The target is a GNAT family acetyltransferase from Eubacteriales, and the binder is a minibinder of 76 residues.

Target sequence: MNNRKSFYDVSSFYNKKAILKCSFKGMRYQVQGVSKEDDEKVLQADVWPEPFCYEKTPLDFHTVKEFEYSEDGLDKVYGWICEQYEARKDEWDFALKNPLDKAKQMGLM

Starting binder sequence: QSLKEAAFLLIAEATRHSGSMSKEEKKAIVKDIIRELREIAGGKFSEEDKKAMIELAELMGDSEYVELFKEALKNQ

Predicted complex (target, then binder):
Amino acid sequence: MNNRKSFYDVSSFYNKKAILKCSFKGMRYQVQGVSKEDDEKVLQADVWPEPFCYEKTPLDFHTVKEFEYSEDGLDKVYGWICEQYEARKDEWDFALKNPLDKAKQMGLM
Amino acid sequence: QSLKEAAFLLIAEATRHSGSMSKEEKKAIVKDIIRELREIAGGKFSEEDKKAMIELAELMGDSEYVELFKEALKNQ
Repeated sequence: MNNRKSFYDVSSFYNKKAILKCSFKGMRYQVQGVSKEDDEKVLQADVWPEPFCYEKTPLDFHTVKEFEYSEDGLDKVYGWICEQYEARKDEWDFALKNPLDKAKQMGLM
Repeated sequence: QSLKEAAFLLIAEATRHSGSMSKEEKKAIVKDIIRELREIAGGKFSEEDKKAMIELAELMGDSEYVELFKEALKNQ
């Protein structure tokens, strides 16, 4: 997995409305701050397989989880994304090695 | 292999590595991809071929590749 430092921090990255977009060995992931009602914010983490971008990958292939909007919540985001990689390693490896087959499963090839 | 499947594989591979590339490096890769695909297509692209390549680049989501493919395919 990519290291925790590559997820930056809330104060200097997510507070500036930046979006983390990254990949690791067939798994893509995105982390962003999302505003909720009543001034509440969350960190939204999303993982999906290659080869298409976030917006074009069908919703059924996304796994999304929300975390508290804090440095502790970001640590939990990192832990959760590492867990998604390890728990579903065969799925990510399939997408990495068989991108055309994966695209066909998504209905896009 | 169909032309569309060859295009998919080449564009997907290029996009996988795009995070470490300058626009100039991407331009060179687009030229190489178009040259290879033109050989597979027998020397010419139909308008449907060009549209498919642009759509594949859009699905991959690198905006520089999308622009570079659109520019490079204008004169094909």

Every structure and every verdict on binding below comes from computer modelling, not from a laboratory measurement.

## R16H + G61Y

What happens if the starting design, our first incumbent, takes histidine at position 16 in helix 1 and tyrosine at position 61 in a loop? It ranks far lower, so the incumbent stays. The binder's R16 forms a salt bridge with the target's E50 and rests against L96, while G61 only grazes C53. With both mutations, the model no longer settles on a reliable docked arrangement, so the new contacts can't be read. One possible reason is that tyrosine is far bulkier than glycine and may crowd the loop.

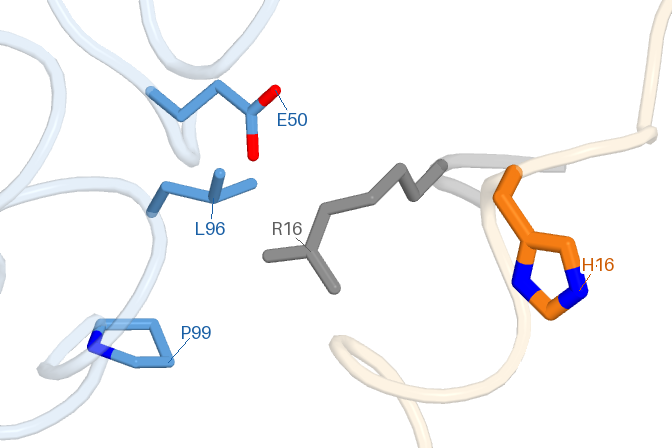
R16H laid onto the earlier design's pose, near target residues E50, L96 and P99, with the old side chain gray, the new one orange and the target blue. These views use one predicted model apiece and draw its polar contacts as dashes; the text follows the consensus of the predictions, so the two can differ.

## L9N + L59F

Can helix 1 accept asparagine at position 9 while helix 3 takes phenylalanine at 59? Predicted binding is reduced, though not drastically, and the incumbent stays. F59 keeps everything L59 had: contact with the target's F52 and K56, and a backbone hydrogen bond with C53. The binder's M60 even gains a backbone hydrogen bond to R28. At position 9, the light contact with P99 disappears and only a faint one with L100 remains. Asparagine is polar, which probably suits these hydrophobic neighbors less well than leucine.

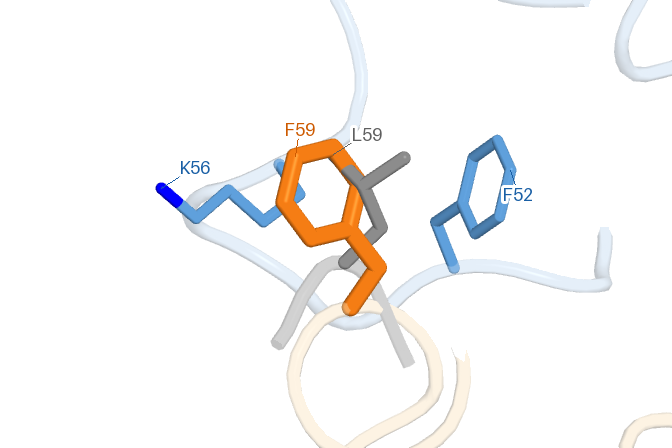
L59F beside target residues F52 and K56.

## F8V + L59I

What if two hydrophobic residues become different hydrophobic residues, valine at 8 and isoleucine at 59? The pair is computed to be strongly unfavorable, and neither mutation is kept. F8, in helix 1, touches six target residues: P51, F52, P99, L100, A103 and M109. L59, in helix 3, sits against F52 and K56 and pairs with C53 through the backbone. The changed design has no dependable predicted pose. Valine is much smaller than phenylalanine, so it may fill too little of the space, but the pair doesn't show which mutation matters more.

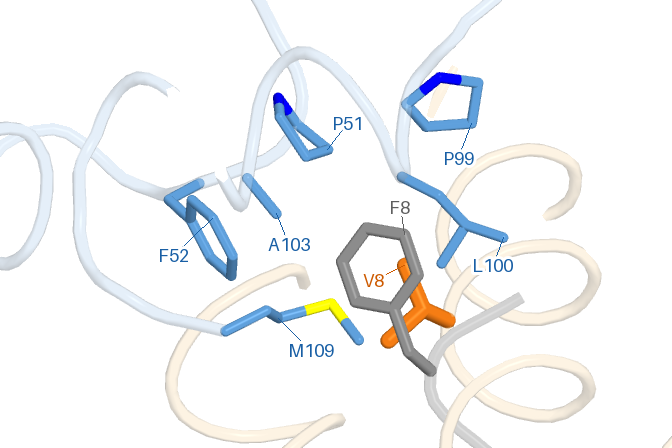
F8V facing target residues P51, F52, P99, L100, A103 and M109.

## L9F + M60Y

Would larger aromatic side chains help at position 9 in helix 1 and position 60 in helix 3? Predicted affinity is far lower, and the incumbent is unchanged. F9 does make firmer contact with the target's L100, and the binder's L59 newly reaches L108. Against that, Y60 touches F52 but not P51, where M60 touched both, and the salt bridge between the binder's R16 and the target's E50 is gone. Tyrosine is bulkier and less flexible than methionine, so it may fit less easily here.

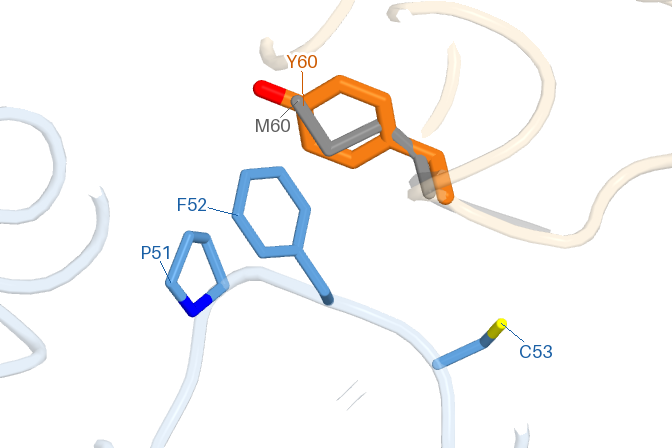
M60Y near target residues P51, F52 and C53.

## F8M + L9F

Can methionine replace F8 if its helix 1 neighbor L9 becomes phenylalanine? This design ranks far below the incumbent, which remains in place. F8 begins with broad hydrophobic contact across P51, F52, P99, L100, A103 and M109 of the target, while L9 lightly meets P99 and L100. After the swap, the model gives no trustworthy placement for the binder. Both new residues are hydrophobic, so lost greasiness is not the obvious culprit; moving the bulk from one position to the next may disturb the fit.

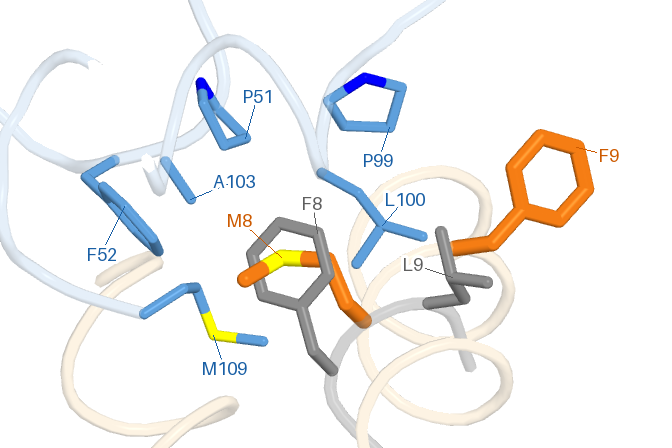
F8M and L9F near target residues P51, F52, P99, L100, A103 and M109.

## F8W + M60D

What about tryptophan at 8 in helix 1, paired with aspartate at 60 in helix 3? Together they are predicted to be very harmful, and the incumbent stands. The original F8 spans a hydrophobic patch of the target, and M60 rests on P51 and F52 at one end of it. The mutated design loses its confident docking, so no replacement contacts can be described. A likely contributor is aspartate's negative charge, a poor match for P51 and F52, though the larger tryptophan could also be at fault.

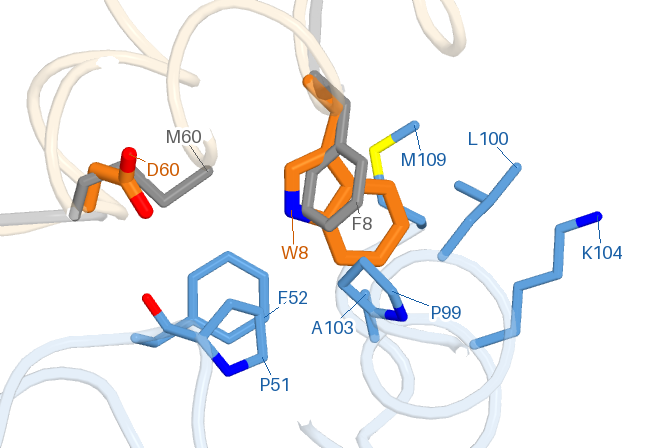
F8W and M60D laid onto the earlier design's pose, with target residues P51, F52, P99, L100, A103, K104 and M109.

## M60V + G61Y

Does a smaller hydrophobic residue work at 60 when the next position, in the loop, becomes tyrosine? Predicted binding is greatly reduced, and both mutations are dropped. In the incumbent, M60 covers the target's P51 and F52, while G61 has only slight contact with C53. The model can't place the altered design with confidence. Valine is shorter than methionine and tyrosine much larger than glycine, so either size change could plausibly upset this stretch. The pair can't separate them.

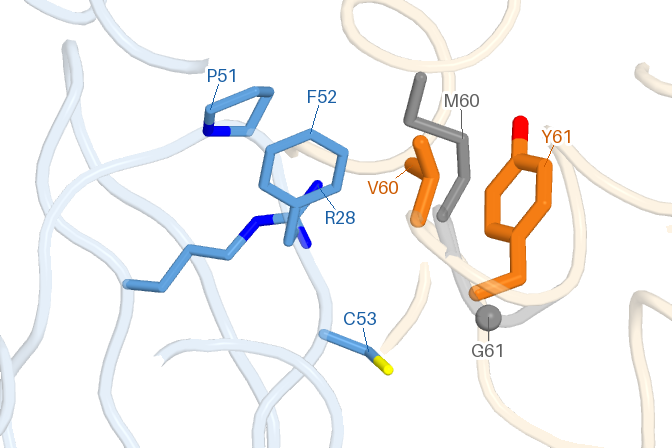
M60V and G61Y near target residues R28, P51, F52 and C53.

## K4W + L56V

Can tryptophan improve on lysine at position 4 in helix 1, with valine at 56 in helix 3? The result ranks far lower, leaving the incumbent as it was. W4 still rests on the target's M109, just as K4 did, but V56 loses the light touch L56 had on that residue. The binder's M60 gains a backbone hydrogen bond to R28, while the salt bridge between the binder's E5 and the target's K104 disappears. That lost charge pairing may be part of the cost.

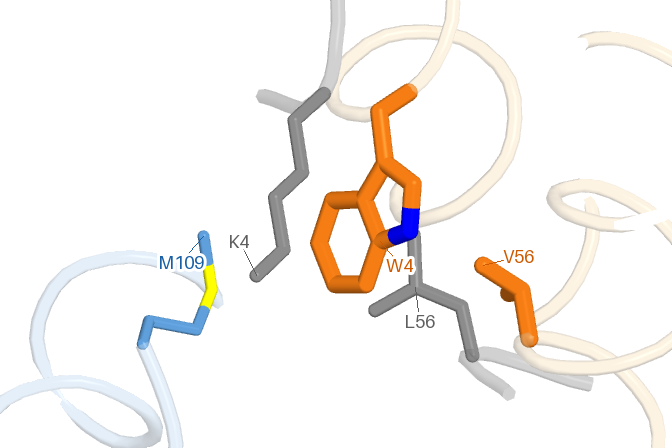
K4W beside target residue M109.

## L56I + M60L

What do two subtle swaps in helix 3 do, isoleucine at 56 and leucine at 60? They are computed to be unfavorable, by a plain margin rather than a huge one, so the incumbent holds. I56 makes firmer contact with the target's M109, and the binder's L59 now meets L108. Yet L60 and F8 both lose P51, and L59 loses K56 along with its backbone hydrogen bond to C53. The new contacts apparently don't make up for those losses, the hydrogen bond perhaps above all.

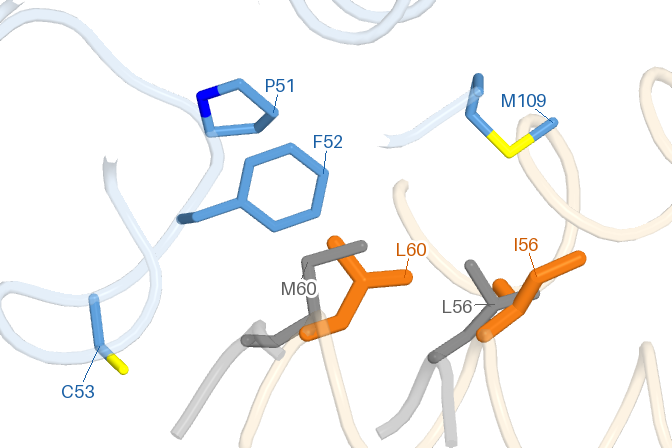
M60L and L56I near target residues P51, F52, C53 and M109.

## E5L + L59H

Could leucine replace the charged E5 in helix 1 while histidine takes position 59 in helix 3? Predicted affinity falls sharply, and neither mutation is carried forward. L5 still touches the target's L100 but, having no charge, can't keep the salt bridge with K104. H59 retains all of L59's listed contacts, so those don't explain the drop. Elsewhere, the binder's K4 leaves M109 and R16 loses its salt bridge with E50, while M60 gains a backbone hydrogen bond to R28. The missing K104 pairing is one plausible cause.

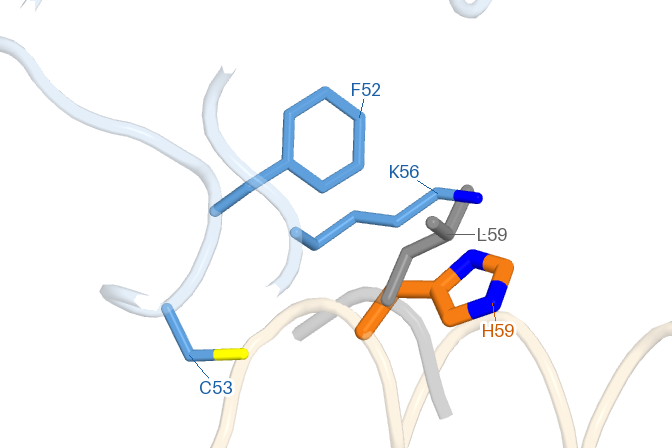
L59H near target residues F52, C53 and K56.

## F8Y + L56I

Is tyrosine, so close to phenylalanine, tolerated at 8 when L56 becomes isoleucine? The design ranks much lower, and F8 and L56 both stay. F8 has wide hydrophobic contact with the target, whereas L56 only brushes M109. With the two mutations, the predicted pose is too uncertain to interpret. Tyrosine adds a polar hydroxyl to phenylalanine's ring, which may sit badly among residues such as P99, L100 and M109.

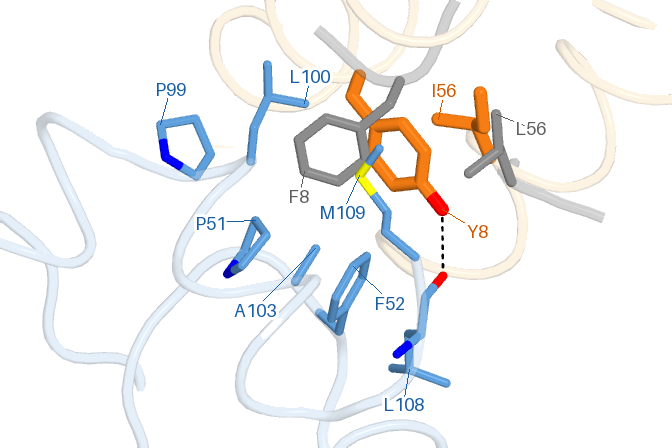
F8Y and L56I near target residues P51, F52, P99, L100, A103, L108 and M109.

## R16Q + L59M

What if helix 1 gives up the charge at 16 for glutamine, and helix 3 takes methionine at 59? Predicted binding is improved, and this design becomes the new incumbent. Q16 loses the salt bridge with the target's E50 but stays against L96. M59 keeps F52, K56 and the backbone hydrogen bond with C53, and adds L108. M60 also gains a backbone hydrogen bond to R28, a feature that some lower-ranked designs share. Methionine's long, flexible, hydrophobic side chain probably suits this spot, though the gain belongs to the pair.

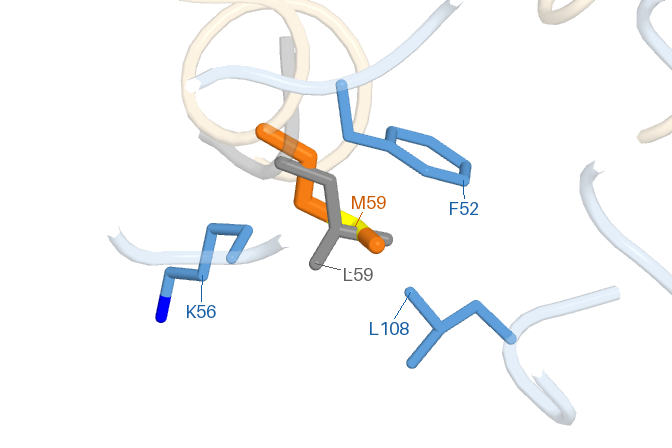
L59M beside target residues F52, K56 and L108.

## F8L + V66I

With R16Q and L59M in place, can leucine stand in for F8 while isoleucine replaces V66 in helix 4? The pair is predicted to be helpful, so both mutations join the incumbent. L8 keeps P99, L100 and M109 of the target but gives up P51, F52 and A103. Meanwhile the binder's L9 and A12 settle against P99. Neither V66 nor I66 has steady contact with the target. A smaller side chain at 8 may let its neighbors approach more closely, although the two mutations were not tested apart.

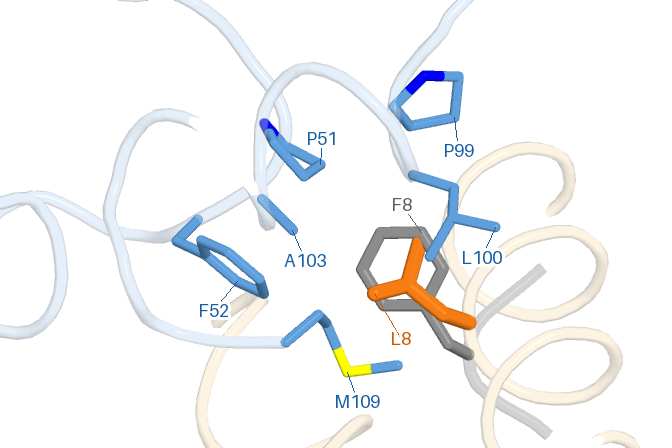
F8L near target residues P51, F52, P99, L100, A103 and M109.

## E5Q + L56A

Can E5 lose its charge but keep a similar size, as glutamine, while L56 shrinks to alanine? Predicted binding drops a long way, and the incumbent stays. E5 touches the target's L100 and M109 and forms a salt bridge with K104; L56 makes faint contact with M109. The mutated design has no docked pose the model can vouch for. Glutamine is neutral and can't replace the salt bridge, a likely part of the problem, but the loss of bulk at 56 may matter too.

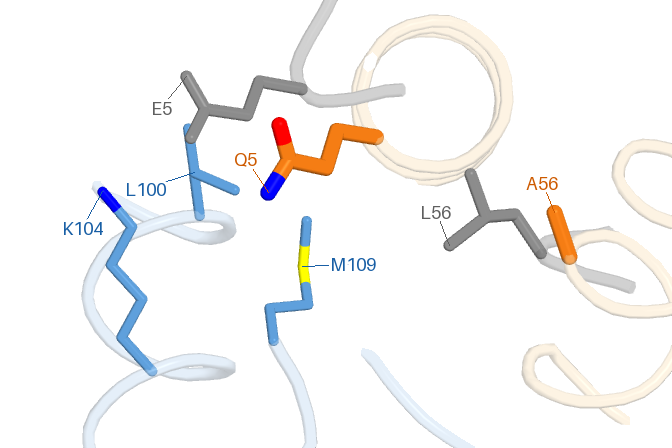
E5Q and L56A near target residues L100, K104 and M109.

## Q16R + M59L

What if positions 16 and 59 return to their original arginine and leucine, now with L8 and I66 present? This design ranks lower, by a plain margin, so Q16 and M59 remain. R16 regains its salt bridge with the target's E50, but L59 loses L108. L8 picks up F52 and M60 picks up P51, while E5 loses its salt bridge with K104, L9 loses L100 and A12 loses P99. Restoring one charge pair evidently doesn't offset the other changes, perhaps because another pair is lost.

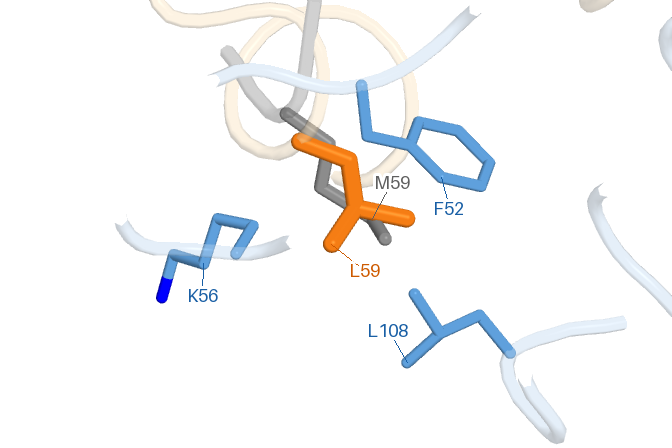
M59L beside target residues F52, K56 and L108.

## L9R + M60E

Might charged residues work at 9 and 60, where the binder has leucine and methionine? They are computed to be strongly unfavorable, and the incumbent keeps both originals. E60 forms a salt bridge with the target's R28 and still touches F52, but R9 has only slight contact with P99, where L9 held both P99 and L100. The whole pose shifts: L8 and A12 move onto P51, and the salt bridge from E5 to K104 is lost. Arginine's charge is probably a poor match for the hydrophobic surface near position 9.

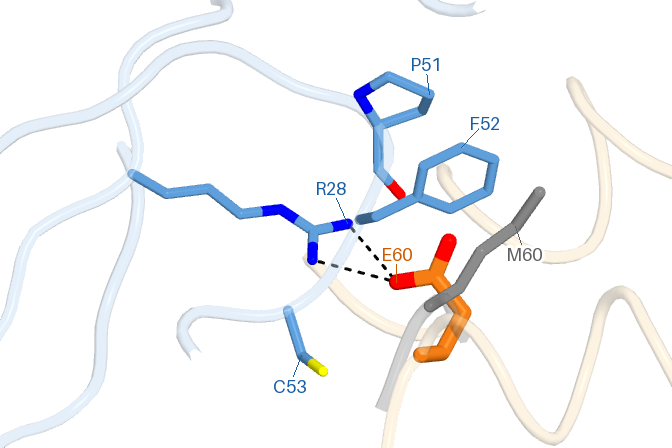
M60E near target residues R28, P51, F52 and C53.

## E5M + L8Q

Does swapping the character of two helix 1 positions work, with hydrophobic methionine at 5 and polar glutamine at 8? Predicted affinity is far lower, and neither is adopted. In the incumbent, E5 pairs with the target's K104 and L8 covers P99, L100 and M109. The changed design no longer docks in a consistent way. Methionine can't form the salt bridge, and glutamine is a weaker match for a hydrophobic patch; either could contribute.

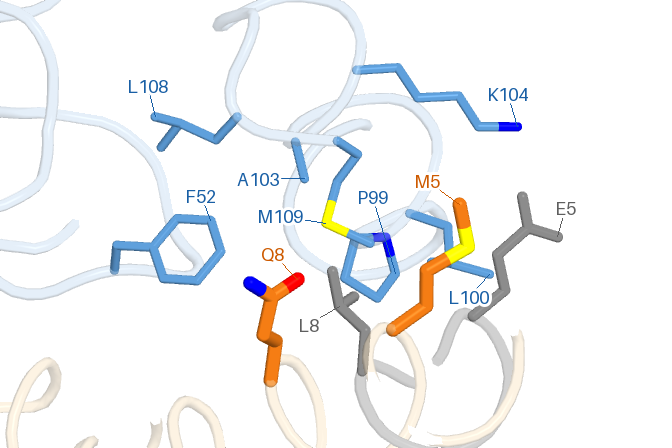
L8Q and E5M near target residues F52, P99, L100, A103, K104, L108 and M109.

## E5T + L8R

And if position 5 becomes threonine while 8 becomes arginine? The design falls far below the incumbent, which is left intact. The same contacts are at stake: E5 with L100, M109 and K104 of the target, and L8 with P99, L100 and M109. Again the model finds no pose it can stand behind. Placing a positive charge at 8, against hydrophobic residues and close to K104, is likely to be costly, while threonine gives up E5's charge.

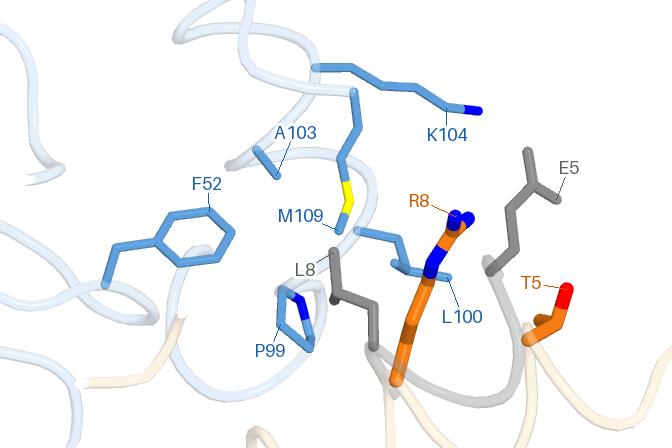
L8R and E5T near target residues F52, P99, L100, A103, K104 and M109.

## What this target wants from a binder

The best design overall carries F8L, R16Q, L59M and V66I, and it ranks far above the starting design.

Final binder sequence: QSLKEAALLLIAEATQHSGSMSKEEKKAIVKDIIRELREIAGGKFSEEDKKAMIELAEMMGDSEYIELFKEALKNQ

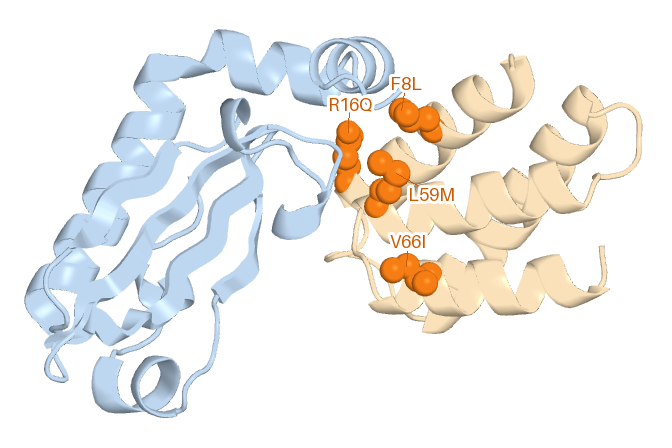
The whole final complex, with the target in pale blue, the binder in pale orange and the side chains that differ from the start as orange spheres.

The predictions favor a hydrophobic face on helix 1 with one well-placed negative charge. Leucine at 8 and 9 meets the target's P99 and L100, and L8 also reaches M109. At 8, the valine, methionine, tryptophan, tyrosine, glutamine and arginine designs all rank far lower; at 9, so do those with phenylalanine or arginine, while the asparagine design falls less far. Glutamate at 5 pairs with K104, and every design that replaces it ranks far lower.

On helix 3, methionine is favored at 59, against F52, K56 and L108, and at 60, against F52. Position 60 looks demanding: smaller, bulkier and acidic replacements all appear in lower-ranked designs, even when glutamate gains a salt bridge with R28. At 16, glutamine against L96 seems to serve better than arginine's salt bridge with E50, though that comparison always came with a change at 59.

The predictions also advise against tyrosine at 61, polar or charged residues facing P99 and L100, and giving up the K104 pairing for more hydrophobic surface. Since every design changed two positions at once, these are leanings for each site, not isolated effects.